Design review of a minibinder against a Crp/Fnr family regulator

An arginine marked one end of the target site, with two binder aspartates drawn up against it. From there the site ran along a helix lined with leucine, valine and histidine, with strands and loops alongside. The target was a Crp/Fnr family transcriptional regulator from Cyanophyceae, possibly a single domain of it, and the 65-residue binder met it mainly through two helices.

Target sequence: MRFKRYEQVNFVNHSLWKIHKGYIRTLTYDSQGEPVPTGFWSAGSIIGYPIAQTYPYIAQCLTTVEAEYLDVGDRLSREMLLSQVRQSHTLLKIAHCKHAEQRLLQLICWLSEGFGRLVGDRRQIDLKLTHQEIAESIGITRVTVTRLIKTLEKKGHIVWNSHEKMVSQTTFEQHYVSLSSQA

Starting binder: DDEDDEEIEQMEEDLKQVAKDAAGNKKRKKQVRILIVIMGHPIGILMGGRFDKEEFLRESDEILS

This is the structural model for those sequences.
């Protein structure tokens, strides 16, 4: 099935979906109605309420998306489940960073690793988030995200404009790989 | 499977530290609680009966309180 950008995929309870093309973010809402991003997903990922068990469970298309319905009983592998745990763990660690600038840089580096590609000495980010979507992901205001992006650009860590979203490989290695203890 | 178990044990240790550090911030505490809930279900499926999901969630919530 094909979905449009910003379409909410209305998951009926007990459905799983395999993503074939495009990007989806999943989210819930807290008791005050604030959105809480819970994950980011691309081709090869499986999403759905039966895995996440959060209420409400919202899947929002960030691009045109092609996805396939799956029966829960037949198709889950250990690697599919472990990849869910790894992403949740990584988002939890990023949310834990005490300094908002570091939290933003960690999110950008993580996006460049999982939703990007290495091009020369730069990591291009293919999953393009708005400043508001970034703000929701790391629990700060959109205005603060805008300010921090300018700071990271001035420091030479990123390029962040309408044409290009990237982080330098040097920044990725010094500020993400070193802190992650990739051993 | 032993490699998965070791990875999950390391994640649990990291989670306890994250929960302790989040306790002083209401917004981060809520996000941390939700992410802990999300981790518990797939871990429970992956580990079968070797993982007490309800105890994991209860301990995490106590740390966050």
């Amino acid at each position: 099935m094909r979905f449009k950008r910003y379409e909410q995929v209305n998951f009926v309870n007990h459905s799983l979906w395999k993503i074939h093309k495009g990007y989806i973010r999943t989210l819930t809402y807290d008791s005050q109605g604030e959105p809480v991003p819970t994950g980011f997903w691309s081709a090869g990922s499986i999403i759905g309420y039966p895995i996440a068990q959060t209420y409400p469970y919202i899947a929002q298309c960030l691009t045109t998306v092609e996805a396939e319905y799956l029966d829960v009983g037949d198709r889950l592998s250990r690697e599919m489940l472990l990849s869910q745990v790894r992403q949740s763990h990584t988002l939890l660690k990023i949310a834990h960073c005490k300094h908002a600038e570091q939290r933003l840089l960690q999110l950008i580096c993580w996006l460049s690793e999982g939703f990007g590609r290495l091009v020369g000495d730069r990591r291009q980010i293919d999953l393009k988030l708005t400043h508001q979507e970034i703000a929701e992901s790391i629990g700060i205001t959109r205005v603060t995200v805008t300010r921090l992006i300018k700071t990271l650009e001035k420091k030479g860590h990123i390029v962040w404009n309408s044409h290009e979203k990237m982080v330098s490989q040097t920044t990725f290695e010094q500020h993400y790989v070193s802190l992650s203890s990739q051993a | 499977d032993d490699e998965d178990d070791e990875e999950i044990e390391q994640m649990e240790e990291d989670l306890k530290q994250v929960a302790k550090d989040a306790a002083g911030n209401k917004k981060r505490k809520k996000q941390v609680r939700i992410l802990i809930v999300i981790m518990g279900h797939p871990i429970g499926i992956l580990m079968g009966g070797r993982f007490d999901k309800e105890e994991f969630l209860r301990e995490s919530d106590e740390i966050l309180s």

All structures and binding effects here were computed predictions, and none was measured. Each trial edited the reference, meaning the best binder up to that point.

Trial 1. Lysine 27 to arginine probably gave a stronger binder than the starting design. The lysine, in the second helix, had rested against the target's loop residue Gly139, and arginine extended that contact to Ile140. Its broader tip may have covered the loop better while keeping the positive charge, although new salt bridges also appeared far away, from binder Asp4 and Asp5. Arg27 entered the reference.

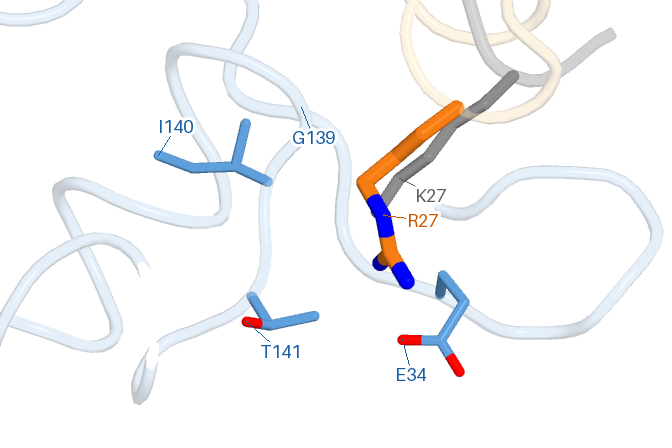
Lysine 27 to arginine near target Gly139 and Ile140, with the old side chain gray, the new one orange and target residues blue. Dashes in these pictures mark polar contacts in a single prediction; only those that persist from model to model count as bonds in the text.

Trial 2. With glutamine 31 to methionine, predicted affinity stayed about level with the reference. Glutamine had touched target Val36 and hydrogen-bonded to the backbone of Ser137, whereas methionine lay against Ser137, Ile138 and Gly139. The added packing apparently offset the lost bond and little more. The edit was not kept.

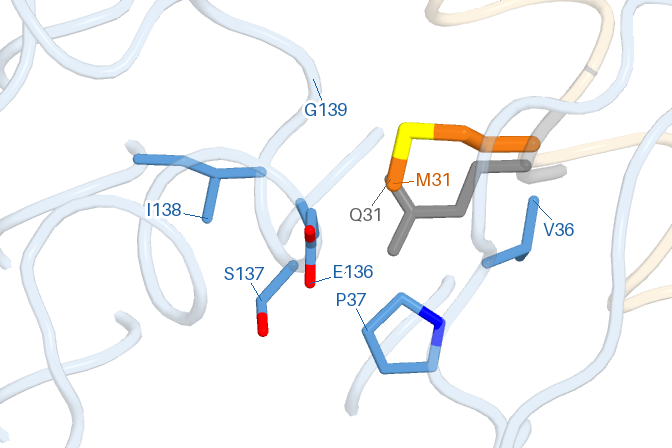
Glutamine 31 to methionine beside target Val36, Ser137, Ile138 and Gly139.

Trial 3. Histidine 41 to arginine hurt predicted binding severely. Histidine, in the second helix, had both packed against and hydrogen-bonded to target Gln53. The variant could not be placed reliably on the target, so its contacts were unknown. A compact ring may have suited this spot better than a long, charged chain. His41 stayed.

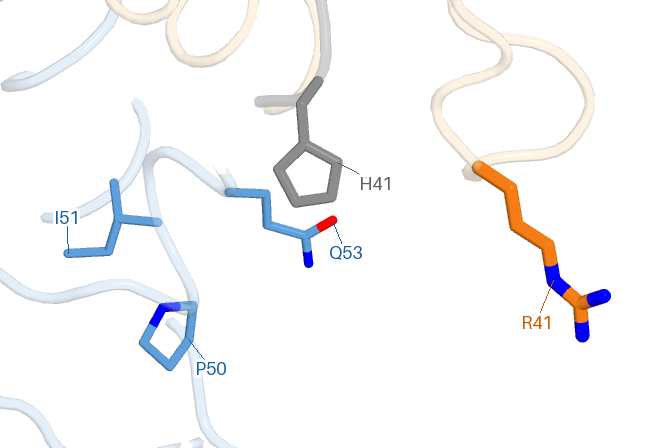
Histidine 41 to arginine, overlaid on the reference pose, with target Pro50, Ile51 and Gln53.

Trial 4. After aspartate 1 to isoleucine, modelled engagement of the target persisted essentially unchanged. The terminal aspartate had formed a salt bridge with target Arg78, which isoleucine only grazed. An ion pair at a presumably mobile chain end seemed to be worth little. The reference was left as it was.

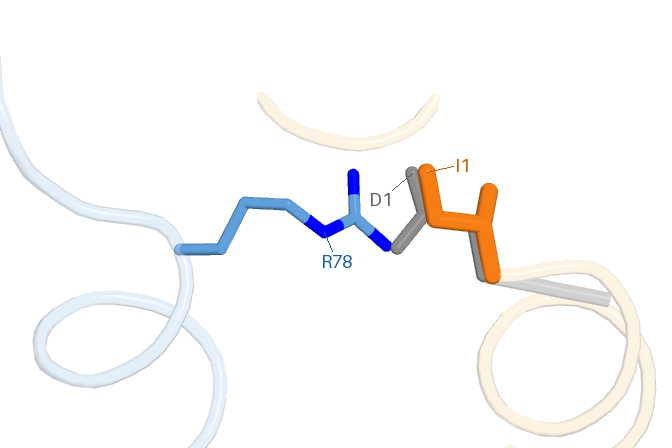
Aspartate 1 to isoleucine next to target Arg78.

Trial 5. Aspartate 4 to threonine with leucine 35 to serine probably made a far weaker binder than the reference. Asp4, in the first helix, had paired with target Arg78 and Arg86, while Leu35, in the second, had sat against target Leu91 and Leu92. No dependable complex emerged. Threonine removed a charge and serine removed hydrophobic bulk, and either could have mattered. Both were dropped.

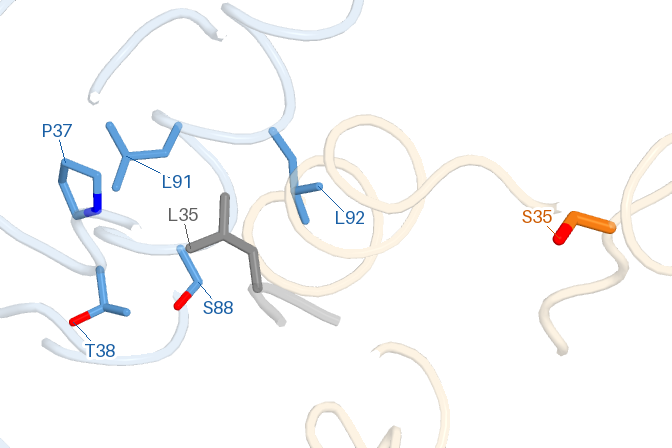
Leucine 35 to serine, overlaid on the reference pose, with target Ser88, Leu91 and Leu92.

Trial 6. For aspartate 1 to methionine with leucine 46 to isoleucine, predicted affinity fell sharply. Asp1 had paired with target Arg78, and Leu46, late in the second helix, had nestled against Arg78, Leu81 and Leu82. The variant's placement was uncertain. Since position 1 had already tolerated a hydrophobic residue, suspicion fell on isoleucine's branching close to the backbone, though that edit was not tested alone. Neither was kept.

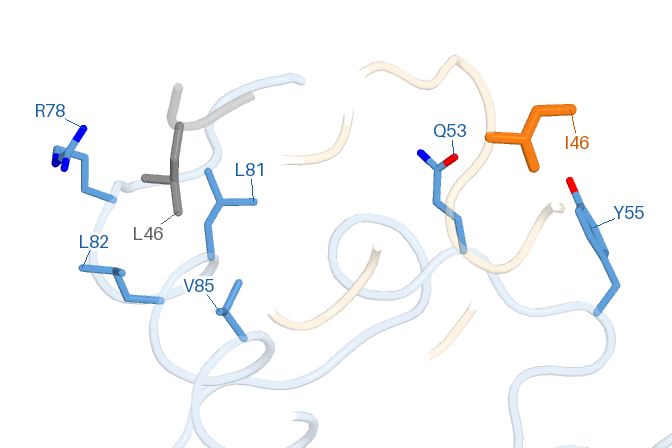
Leucine 46 to isoleucine, overlaid on the reference pose, with target Arg78, Leu81 and Leu82.

Trial 7. Aspartate 14 to glutamine made no real difference to predicted binding. This first-helix position kept its hydrogen bond to target His89, while losing some packing against the ring. A neutral polar group evidently served about as well as a charged one. The reference retained Asp14.

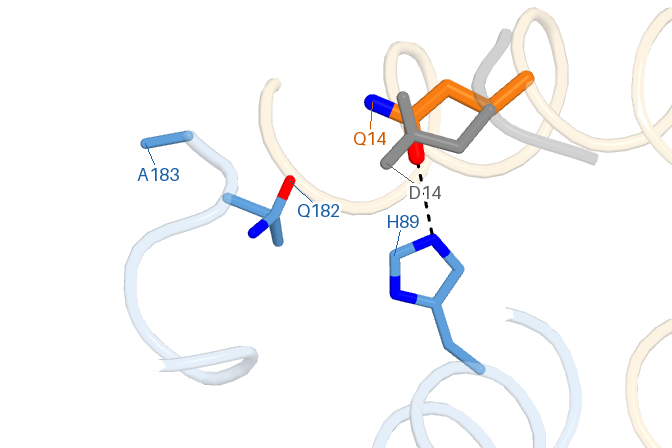
Aspartate 14 to glutamine beside target His89.

Trial 8. With aspartate 1 to valine and leucine 35 to tyrosine, modelled engagement waned drastically. The edits replaced a partner of target Arg78 and the side chain lying on target Leu91 and Leu92, and no credible pose resulted. Position 35 was the likelier cause, as a large ring with a hydroxyl might fit a leucine's place poorly, but the pairing left this unproven. Both were discarded.

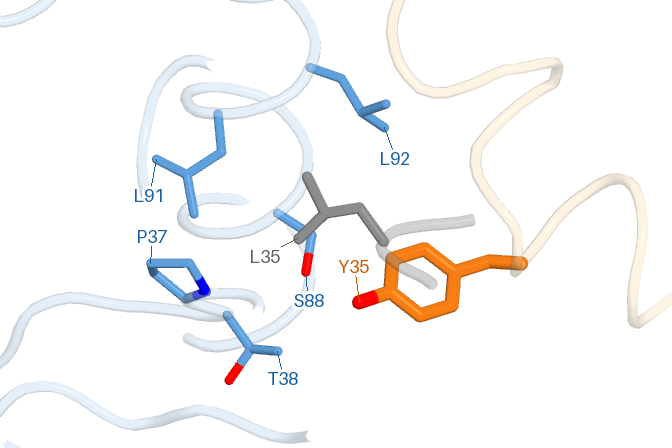
Leucine 35 to tyrosine, overlaid on the reference pose, with target Pro37, Thr38, Leu91 and Leu92.

Trial 9. Aspartate 4 to tyrosine probably produced a stronger binder than the reference. Tyrosine gave up the salt bridges to target Arg78 and Arg86 and packed against Arg78 and Leu82. Binder Asp1 and Asp5 lost their bridges to Arg78 too. An aromatic face can lie along an arginine and cover a neighboring leucine, which may have been worth more than those ion pairs. Tyr4 was carried forward.

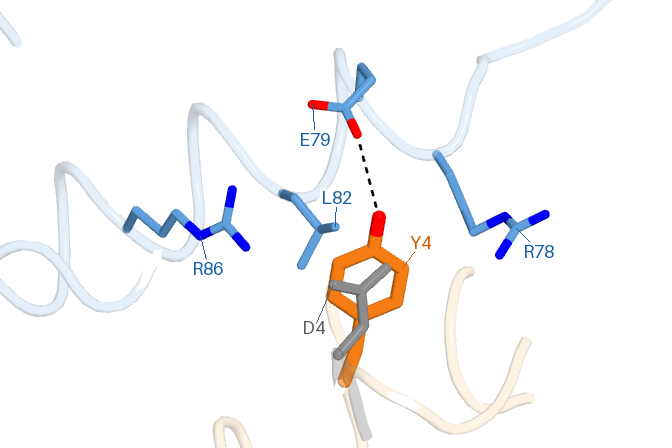
Aspartate 4 to tyrosine among target Arg78, Leu82 and Arg86.

Trial 10. On changing valine 18 to leucine, predicted affinity diminished. Both side chains reached from the first helix to target Leu92 and His96. Nearby, however, binder Gln17 lost touch with His96, and binder Arg28 lost its hydrogen bond to the backbone of target Ala95. The longer leucine may have nudged the surfaces apart. Val18 remained.

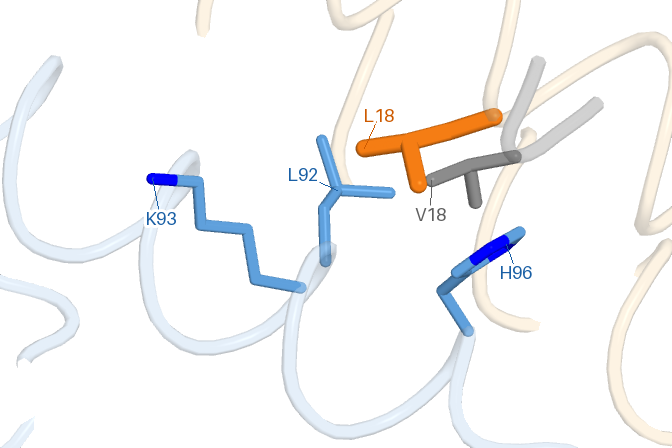
Valine 18 to leucine against target Leu92, Lys93 and His96.

Trial 11. Glutamine 31 to methionine together with histidine 41 to arginine hurt predicted binding. Methionine exchanged the bond to the backbone of target Ser137 for contact with Gly139. Arginine held on to target Gln53 but lacked histidine's hydrogen bond to the Pro50 backbone. The earlier single edits pointed to Arg41 as the liability, though the contacts did not explain why the penalty was milder this time. Neither was adopted.

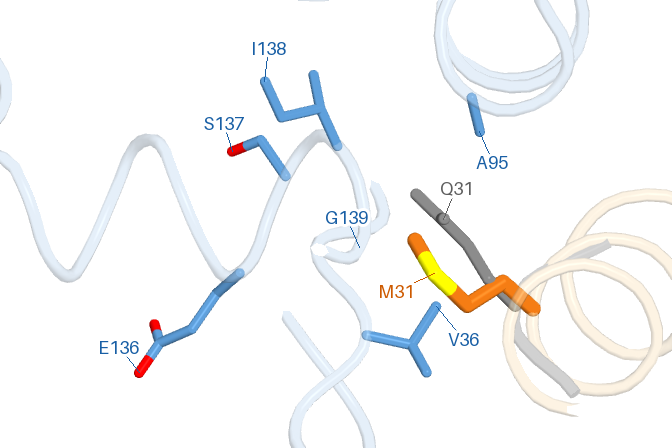
Glutamine 31 to methionine near target Val36, Ser137 and Gly139.

Trial 12. After methionine 39 to lysine, modelled engagement dropped steeply. Methionine had stretched from the second helix across target Val85, Ser88 and His89, and the variant had no trustworthy pose. Lysine is similar in length, but its charge would presumably have been costly to bury in the middle of the interface. Met39 stayed.

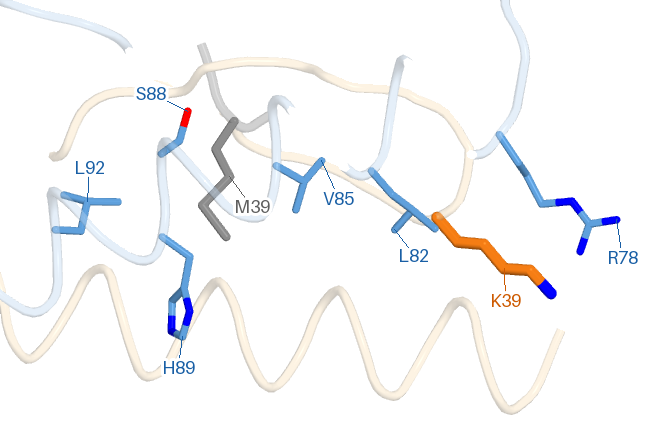
Methionine 39 to lysine, overlaid on the reference pose, with target Val85, Ser88 and His89.

Trial 13. Alanine 22 to valine with isoleucine 45 to arginine probably yielded a stronger binder than the reference. Ala22, in the first helix, had made no consistent target contact, and valine merely brushed target Ala95. Arginine, in the second helix, kept isoleucine's contact with target Leu81, plausibly through its aliphatic stem. These small differences did not explain the gain or assign it to either edit. Both joined the reference.

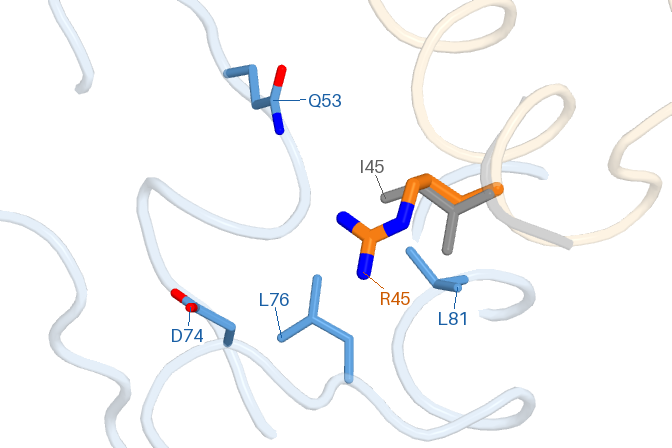
Isoleucine 45 to arginine with target Asp74, Leu76 and Leu81.

Trial 14. For arginine 27 to glutamine with leucine 35 to glutamate, predicted affinity diminished greatly. Arg27 had packed on target Gly139 and bonded to its backbone, and Leu35 had covered target Leu91 and Leu92. The complex could not be modelled with confidence. A carboxylate against two leucines was a plausible cause, although losing the arginine may have contributed. Both were set aside.

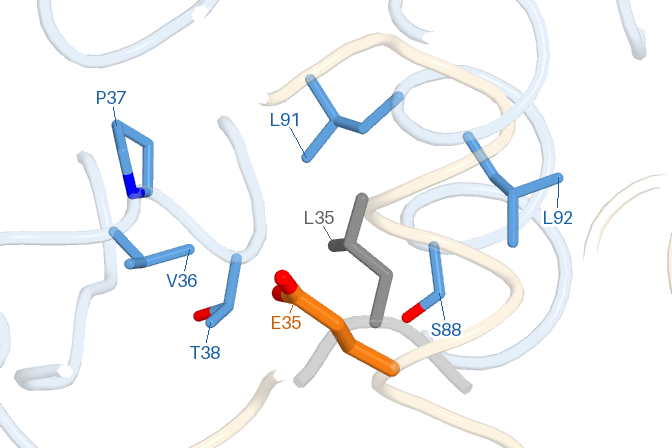
Leucine 35 to glutamate, overlaid on the reference pose, with target Ser88, Leu91 and Leu92.

Trial 15. Glutamine 31 to methionine with isoleucine 34 to valine helped predicted binding. Methionine traded the bond to the backbone of target Ser137 for packing on Val36, Ile138 and Gly139. Valine, a helical turn away, kept target Asp30 and Val36 but let go of Thr28. The smaller neighbor may have let methionine settle, since Met31 alone had been neutral. However, the reference had changed since then, and Val34 was never tried alone. Both were kept.

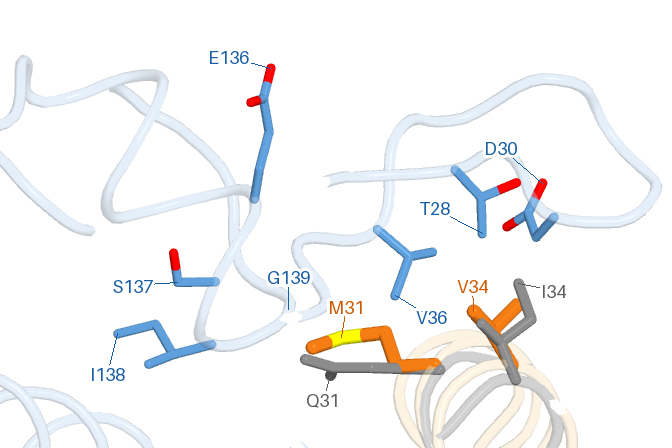
Glutamine 31 to methionine and isoleucine 34 to valine, with target Thr28, Asp30, Val36, Ile138 and Gly139.

That variant was the best overall, predicted to bind far better than the start and with a confidently modelled interface. It carried Tyr4, Val22, Arg27, Met31, Val34 and Arg45.

Final binder: DDEYDEEIEQMEEDLKQVAKDVAGNKRRKKMVRVLIVIMGHPIGRLMGGRFDKEEFLRESDEILS

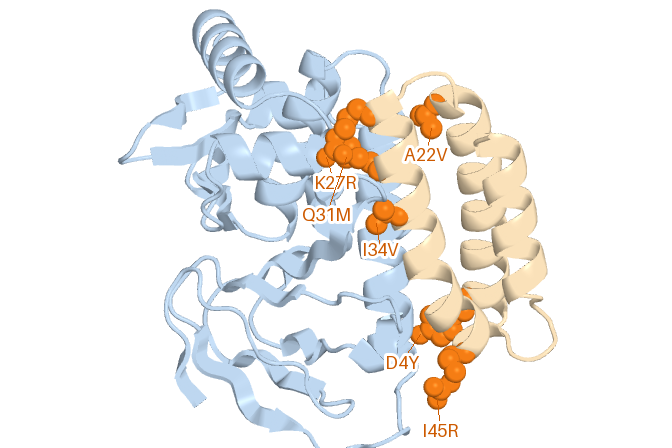
The final complex, with the target pale blue, the binder pale orange and side chains that differ from the start as orange spheres.

The predictions favored a hydrophobic core along the target helix from Leu81 to Leu92, supplied by binder Met11, Leu35, Met39, Pro42 and Leu46. Lysine at 39 was strongly disfavored. So was every variant that replaced Leu35 or Leu46, though each carried a second edit. Close fits appeared to matter, with valine preferred to leucine at binder position 18, against target Leu92 and His96, and histidine preferred to arginine at 41, beside target Pro50 and Gln53.

Around that core, the predictions favored tyrosine at binder position 4, over target Arg78 and Leu82, and arginine at 27, by the Gly139 loop. Met31 with Val34, near target Val36, and Val22 with Arg45 were supported only as pairs; in the final model Arg45 reached the backbone of target Asp74. Position 1 tolerated losing its charge, as did position 14 with its hydrogen bond to target His89 intact. The edits to avoid, on these predictions, were those that put charge into the core or altered its shape.